User: The target is the carrier domain of Dhc3, a highly reducing polyketide synthase from Alternaria cinerariae: EAVSIITDALVHKTAEILLMPVSEVDPSRPMYRYGVDSLVALEVRNWIARELQANMALLEILTAVPMREFAEKIAEKS

The starting binder is an antibody Fv: VH: QVQLVQSGAEVKKPGASVKVSCETSGYTFTRSAISWVRQAPGHGLEWMGWINPKNGYTNYAQKLQGRVTMTTDTSTSTAYMELRSLRSDDTAVYYCARGEQSRLYSAYWGQGTLVTVSS VL: DIQMTQSPSSVSASVGDRVTITCRASQGILNFLAWFQHKPGKAPKLLIYAADNLESGVPSRFSGSGSGTDFTLTISSLQPEDFATYYCQQYHSLSLTFGQGTRLEIK

Co-folded model of the target and the binder:
């Protein structure tokens, strides 16, 4: 439902920013494993605020937390 | 083929300014941030800052805040670094570099520009 | 800023030796660590990104390991062309920092 929708959005946005196939982004893995560094994370944070109505700290994006679990946090704050 | 070609060597007096250019080719200029790195003689590499050509955002090394300005010109795919109020310890080789796929680590480097600051 | 401390500051080794250089971060940086080779008169060359990913075109004798705060660069069999200074760099923070460098000399 909401978490599933947010997870799919994160997977697609990550793939878009990093120019990689959506099928190669596994939401059971954290974003940094795919190369979401601090600059990419800034873009992701701004996108989350704008499109998902949640304010996340940059360091929350740069964690070892899987994307699916991170999506749960986004859902709680939107 | 990705290339970063920098402007030529400069000799400056203390108190002057220098502006180094970095002309890029072989990739989409706005896709990657440009970092500037310098090395003074006998010293290690020092990161100076980056600029994101996509949106003009910059982040500078705290040591250089207030003295450095980084800009880009997307019509010529060129990045610039200006360092003001030069001191003798600003004598260094200055490099531009870019990451890959929007990332901050620097995969491609310019050839370097020697800036000598002497009275 | 995140401080990066390399050791040793210099090393003298023979062709064929295994050389290990370490880099310690002042706080956790996940795997956002790059290794560079720098030779006099040339631009730095990226060797390793994301702690353990070999950059395209870099010989397989180079390898990286580590995560969090402790990282290593290993050259499994030193070659004459490996004489250089090696730097680690963190890119976890928006304010990037280099280690102070390790100068590798061939005996």

Where is the site?

Model: It centres on target G35 to E43, where a loop enters a helix, flanked by I17 to L19, Y32, Y34, L58, L59 and L62 to A64. Binder residues carry H: or L: for heavy or light chain, numbered sequentially along each; unprefixed residues are the target's. All structures and effects here come from computation, not experiment.

User: In CDR-H3, H:R103 hydrogen-bonds to the Y34 and G35 backbones, while H:L104 packs on L39 and bonds to D37 through its backbone. Does H:R103→P with H:L104→N bind more poorly than the start, as my colleague thinks?

Model: Yes, according to the prediction, so the start remains the running best. No reliable pose emerges. Proline cannot donate arginine's hydrogen bonds, but either replacement could be responsible.

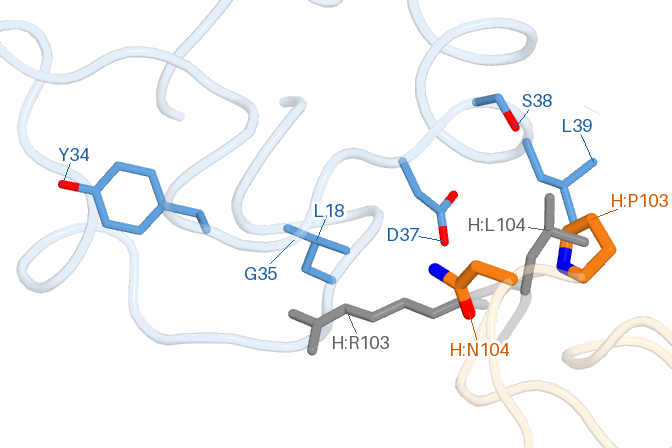
H:R103→P and H:L104→N overlaid on the earlier pose near Y34, G35, D37 and L39, with old side chains gray, new ones orange and target residues blue. These views use one predicted model apiece and draw its polar contacts as dashes; some don't hold up in repeat predictions, and the text doesn't count them.

User: H:R31 in CDR-H1 rests on L19; L:Y91 in CDR-L3 packs on D37, its backbone bonding to S38. Characterise H:R31→N with L:Y91→E.

Model: Unfavourable: predicted binding suffers, and the pose is uncertain. Glutamate beside D37 may be repelled, though this round cannot separate the replacements.

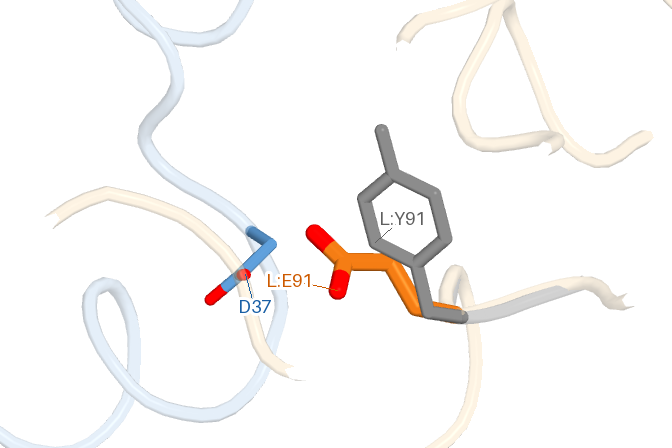
L:Y91→E beside D37, overlaid on the earlier pose.

User: L:L30 in CDR-L1 packs against Y32, L62 and T63. Which way, if any, does L:L30→T with H:R31→Y, at the L19 contact, move binding?

Model: Downward, in the prediction, with no dependable pose. Threonine may cover that largely hydrophobic patch less well, but the tyrosine could also contribute.

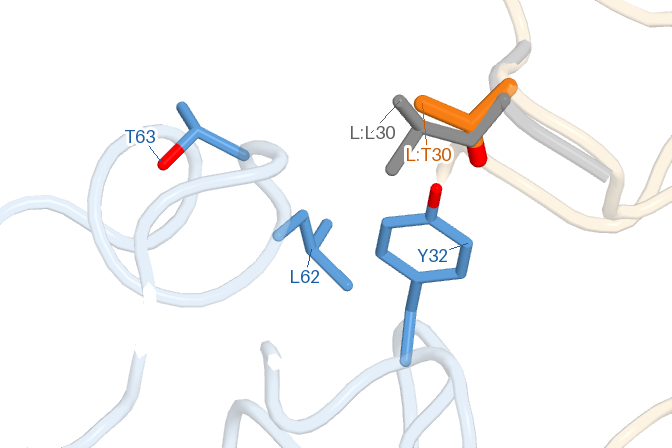
L:L30→T with Y32, L62 and T63.

User: The backbone of L:H92 in CDR-L3 bonds to S38. After L:H92→L, is binding more or less avid?

Model: Less avid, the model suggests, and the placement is unclear. Leucine retains the backbone groups, so the polar ring itself probably matters.

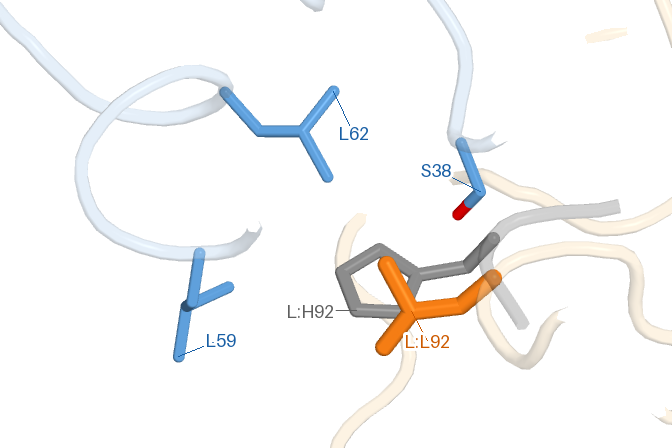
L:H92→L with S38, L59 and L62.

User: Is H:R103→N alone, at the contact with the Y34 and G35 backbones, predicted to give a better binder?

Model: No, predicted worse, without a trustworthy pose. Asparagine can donate hydrogen bonds but probably lacks the reach, and it has no positive charge.

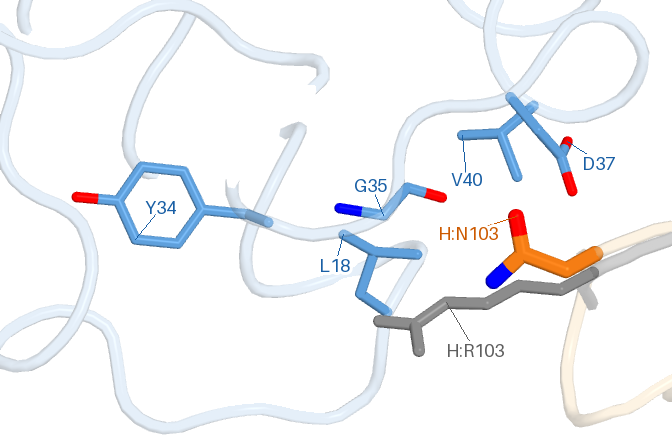
H:R103→N near Y34, G35 and D37, overlaid on the earlier pose.

User: L:F32 in CDR-L1 lies against Y32, V36, D37 and L62. Is L:F32→N a gain, loss or wash?

Model: A predicted loss, leaving the pose unresolved. A small polar amide is probably a poor partner for this mostly nonpolar surface.

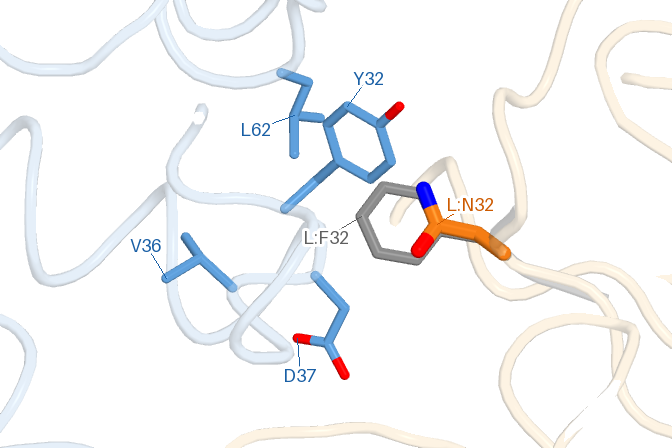
L:F32→N among Y32, V36, D37 and L62, overlaid on the earlier pose.

User: L:S93 in CDR-L3 also bonds to S38 through its backbone. Is my colleague right that L:S93→Y weakens binding?

Model: The prediction agrees, and offers no firm pose. A bulky ring might disturb the loop's fit around S38.

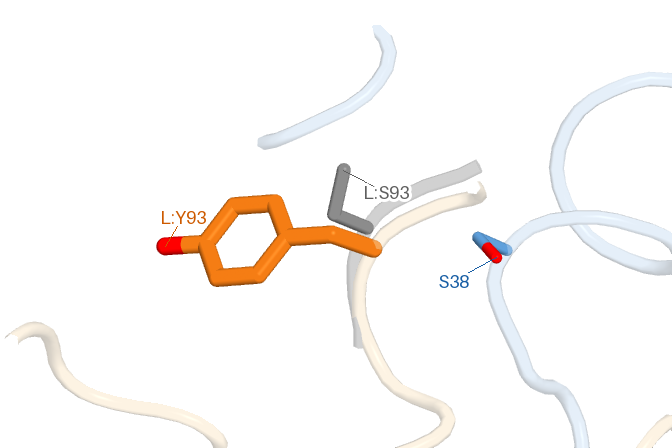
L:S93→Y beside S38.

User: How would you characterise H:R31→E alone, where arginine rests on L19?

Model: Unfavourable: computed binding drops and the pose is doubtful. Reversing the charge may suit this acid-rich target badly; the leucine contact alone does not explain it. The start is still the running best.

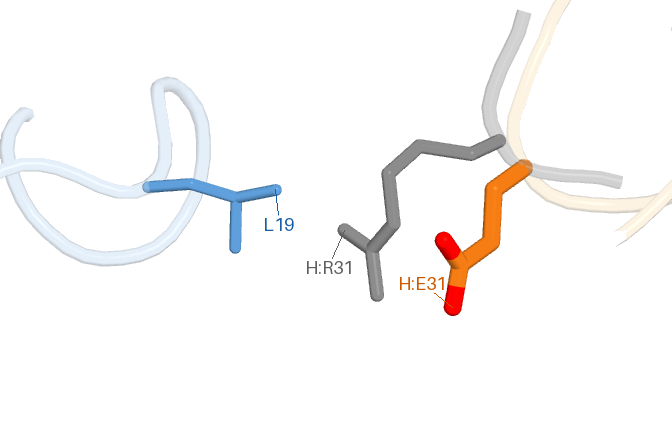
H:R31→E beside L19, overlaid on the earlier pose.

User: In CDR-H3, H:S102 grazes I17, D37, L39 and V40, and H:L104 has its D37 bond and L39 packing. Where does H:S102→G with H:L104→S move binding?

Model: Upward, as modelled, making this the running best. H:S104 keeps both contacts and adds hydrogen bonds to D37, S38 and the L39 backbone. H:G102 only brushes L39 and V40. Elsewhere, H:W50 gains packing on L42 and L:H92 bonds to the L62 backbone. A small hydroxyl seems suited to the polar groups at the helix's start, and glycine may help the loop settle, but neither replacement is isolated.

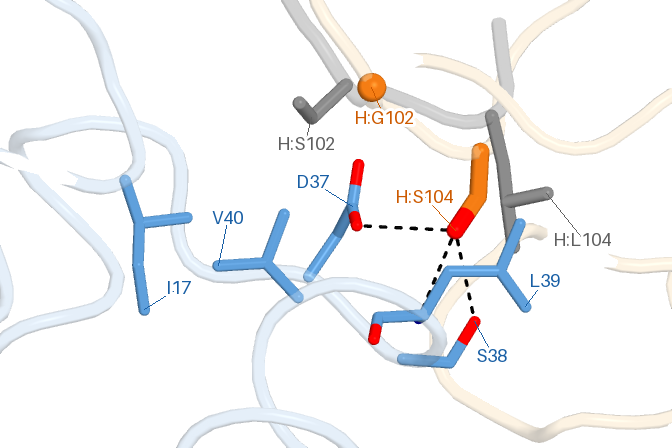
H:S102→G and H:L104→S with I17, D37, S38, L39 and V40.

User: L:F32 still touches Y32, V36, D37 and L62. After L:F32→L, is binding more or less avid?

Model: More avid, by prediction, and it carries forward. L:L32 packs only on D37, while L:L30 packs on L62 and H:Q101 picks up L19. Given asparagine's result, this position seems to favour a nonpolar side chain, with the smaller leucine perhaps letting its neighbours settle.

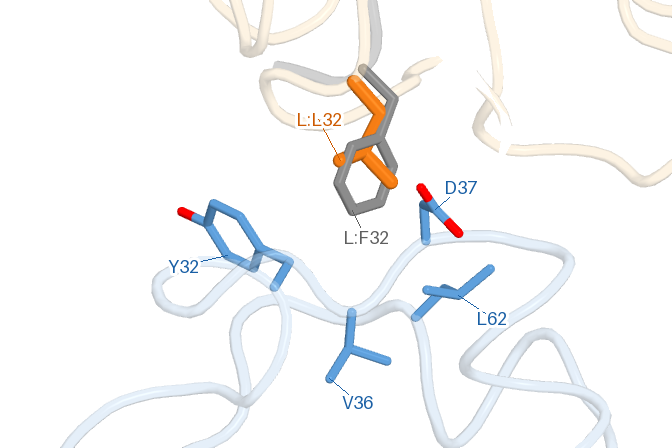
L:F32→L with Y32, V36, D37 and L62.

User: H:S104 bonds to D37, S38 and the L39 backbone. Is H:S104→T predicted to be better?

Model: No, predicted far worse, with no credible pose. Threonine keeps the hydroxyl, but branching next to the backbone may prevent it from lining up with those partners.

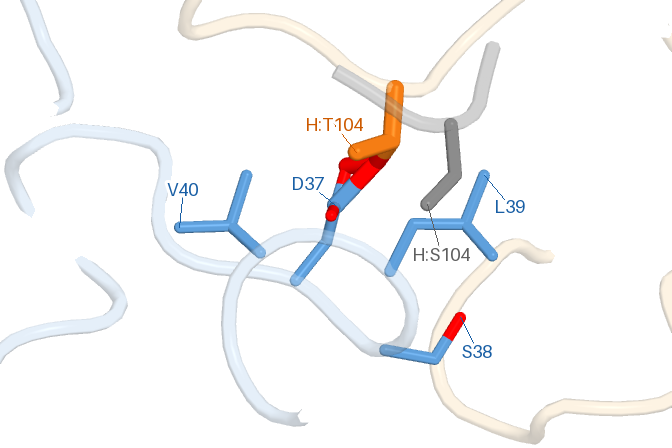
H:S104→T with D37, S38, L39 and V40.

User: H:Q101 in CDR-H3 packs on L19. Gain, loss or wash for H:Q101→P?

Model: A large predicted loss, and the binder cannot be placed reliably. Proline restricts the backbone and may distort the loop carrying H:S104.

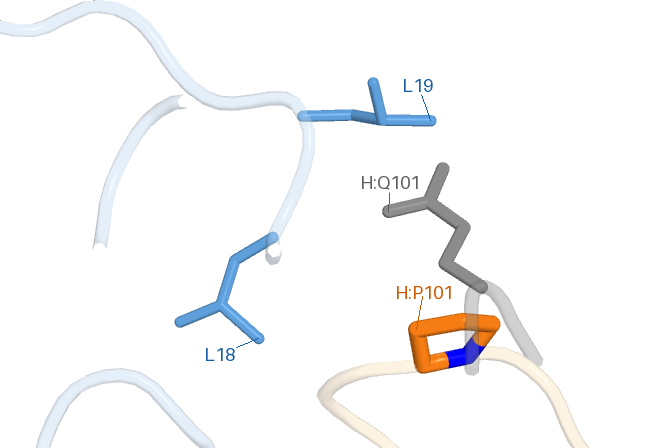
H:Q101→P near L18 and L19, overlaid on the earlier pose.

User: L:L96 in CDR-L3 just brushes S38. Does L:L96→F bind more poorly than the running best, as my colleague thinks?

Model: No, it is predicted to bind more strongly and becomes the running best. L:F96 packs on L39, so the larger ring probably fills space beside that leucine.

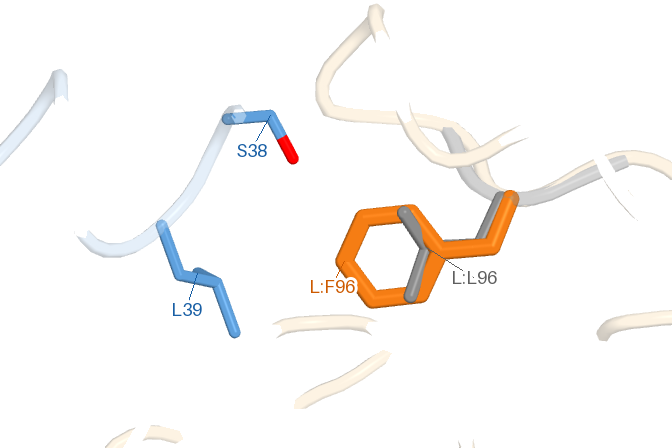
L:L96→F with S38 and L39.

User: H:S104 holds its bonds around D37 and S38, and L:F96 touches L39. Characterise H:S104→Q with L:F96→Y.

Model: Very unfavourable: predicted binding falls sharply, with no convincing pose. Glutamine may be too long for serine's bonding geometry, or tyrosine may bury an unsatisfied hydroxyl; their shares are unknown.

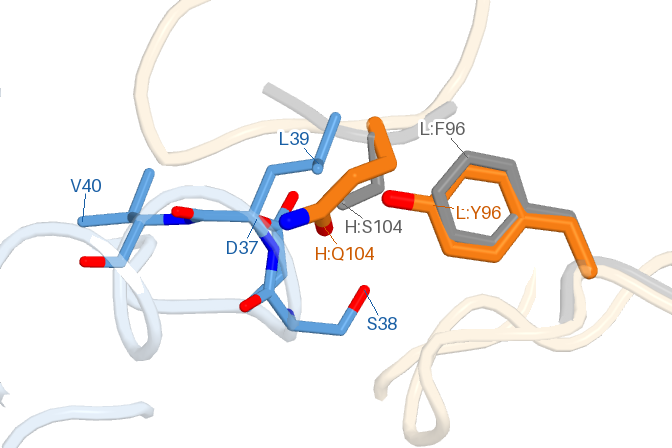
H:S104→Q and L:F96→Y near D37, S38 and L39, overlaid on the earlier pose.

User: L:N31 in CDR-L1 packs on Y32. In which direction does L:N31→H move binding?

Model: Steeply downward, in the prediction. Histidine still packs on Y32, so the contacts do not explain the drop.

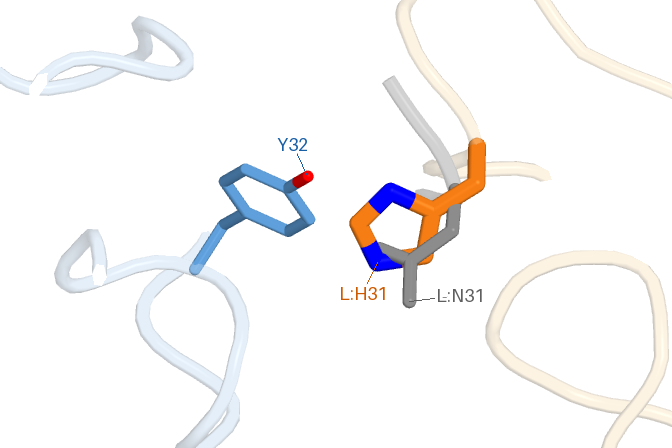
L:N31→H beside Y32.

User: L:N31 touches Y32, and L:L32 touches D37. With L:N31→R and L:L32→F, is binding more or less avid?

Model: Less avid, the model indicates. L:R31 keeps Y32, L:F32 regains Y32, V36 and L62 alongside D37, and H:R103 bonds to the Y34 backbone. However, L:L30 loses L62, and L:Y91 loses a backbone-to-backbone bond with S38. The ring may crowd its neighbours, consistent with the earlier preference for leucine, though arginine could share the cost.

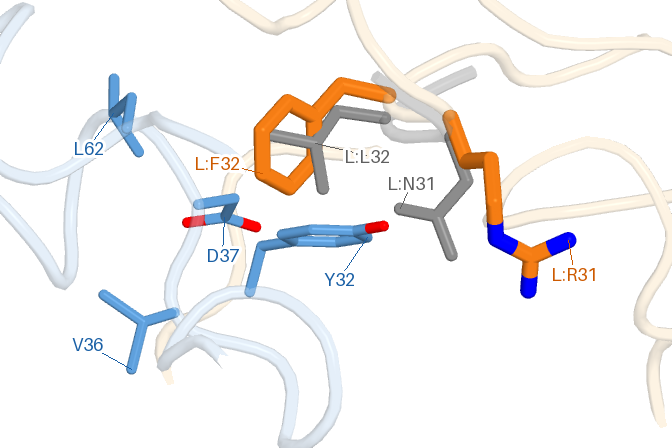
L:N31→R and L:L32→F with Y32, V36, D37 and L62.

User: In the running best, H:R103 packs on D37. Is H:R103→G predicted to be the better binder?

Model: No, predicted much worse. Glycine makes no steady target contact, the pose shifts, and H:W50 loses L42. The long, positive side chain probably helps position the binder at the acidic D37.

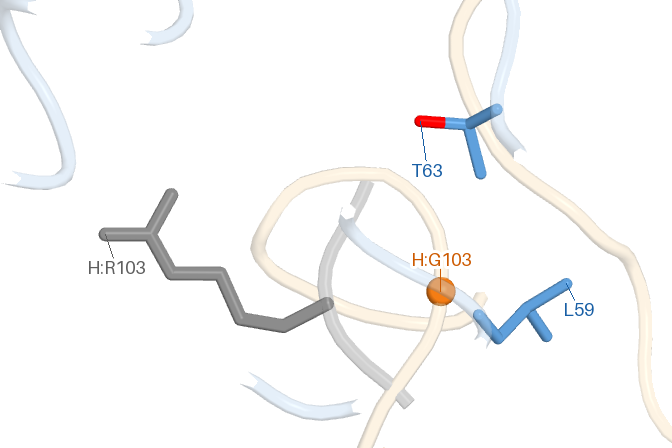
H:R103→G with L59 and T63, the old binder overlaid on the new pose.

User: H:R31 now bonds to the I17 backbone, and L:L94 in CDR-L3 packs on S38, L42 and L58. Gain, loss or wash for H:R31→N with L:L94→V?

Model: A large computed loss. H:N31 merely grazes L19, and L:V94 hardly reaches leucine's partners. Both side chains appear too short, though their effects cannot be separated.

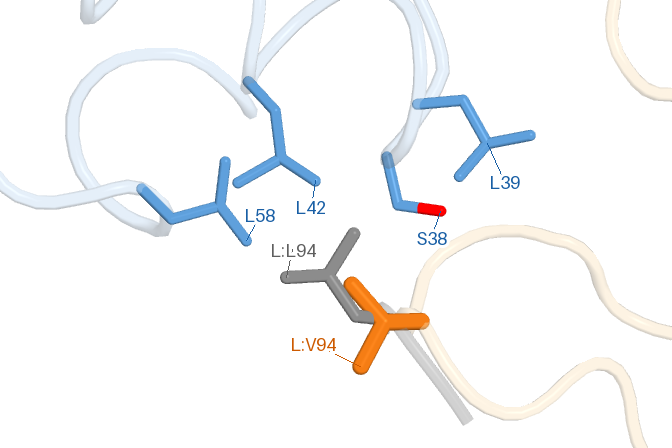
L:L94→V with S38, L39, L42 and L58.

User: Which design comes out best overall?

Model: The one carrying H:S102→G, H:L104→S, L:F32→L and L:L96→F. It is predicted to bind far better than the start, with moderate confidence in the modelled interface.

Its sequence is: VH: QVQLVQSGAEVKKPGASVKVSCETSGYTFTRSAISWVRQAPGHGLEWMGWINPKNGYTNYAQKLQGRVTMTTDTSTSTAYMELRSLRSDDTAVYYCARGEQGRSYSAYWGQGTLVTVSS VL: DIQMTQSPSSVSASVGDRVTITCRASQGILNLLAWFQHKPGKAPKLLIYAADNLESGVPSRFSGSGSGTDFTLTISSLQPEDFATYYCQQYHSLSFTFGQGTRLEIK

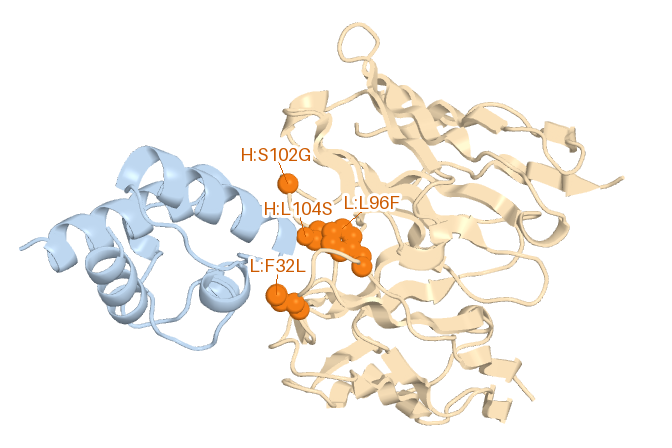
The whole final complex, target pale blue and binder pale orange, with side chains that differ from the start as orange spheres.

User: What does this target want from a binder?

Model: The predictions favour hydrogen bonds around D37 and S38, surrounded by well-fitted hydrophobic packing. The polar centre takes serine at H:104, introduced together with glycine at H:102, plus the backbones of L:Y91 and L:S93. Long, positive side chains suit H:103 at D37 and H:31 near I17. H:K54 forms a salt bridge with E43, though it is never varied.

Around that centre, the models place aromatic H:W50 and L:F96 on L39, with L:L94 reaching L42 and L58. On the Y32 and L62 side, they favour leucines at L:30 and L:32, asparagine at L:31, and histidine at L:92 bonding to the L62 backbone.

They disfavour proline at H:101, threonine at H:104, short side chains at H:103, glutamate at H:31, asparagine at L:32 and tyrosine at L:93. Extra contacts alone are not enough: at L:32, leucine touches less of the target than phenylalanine yet is predicted to bind better.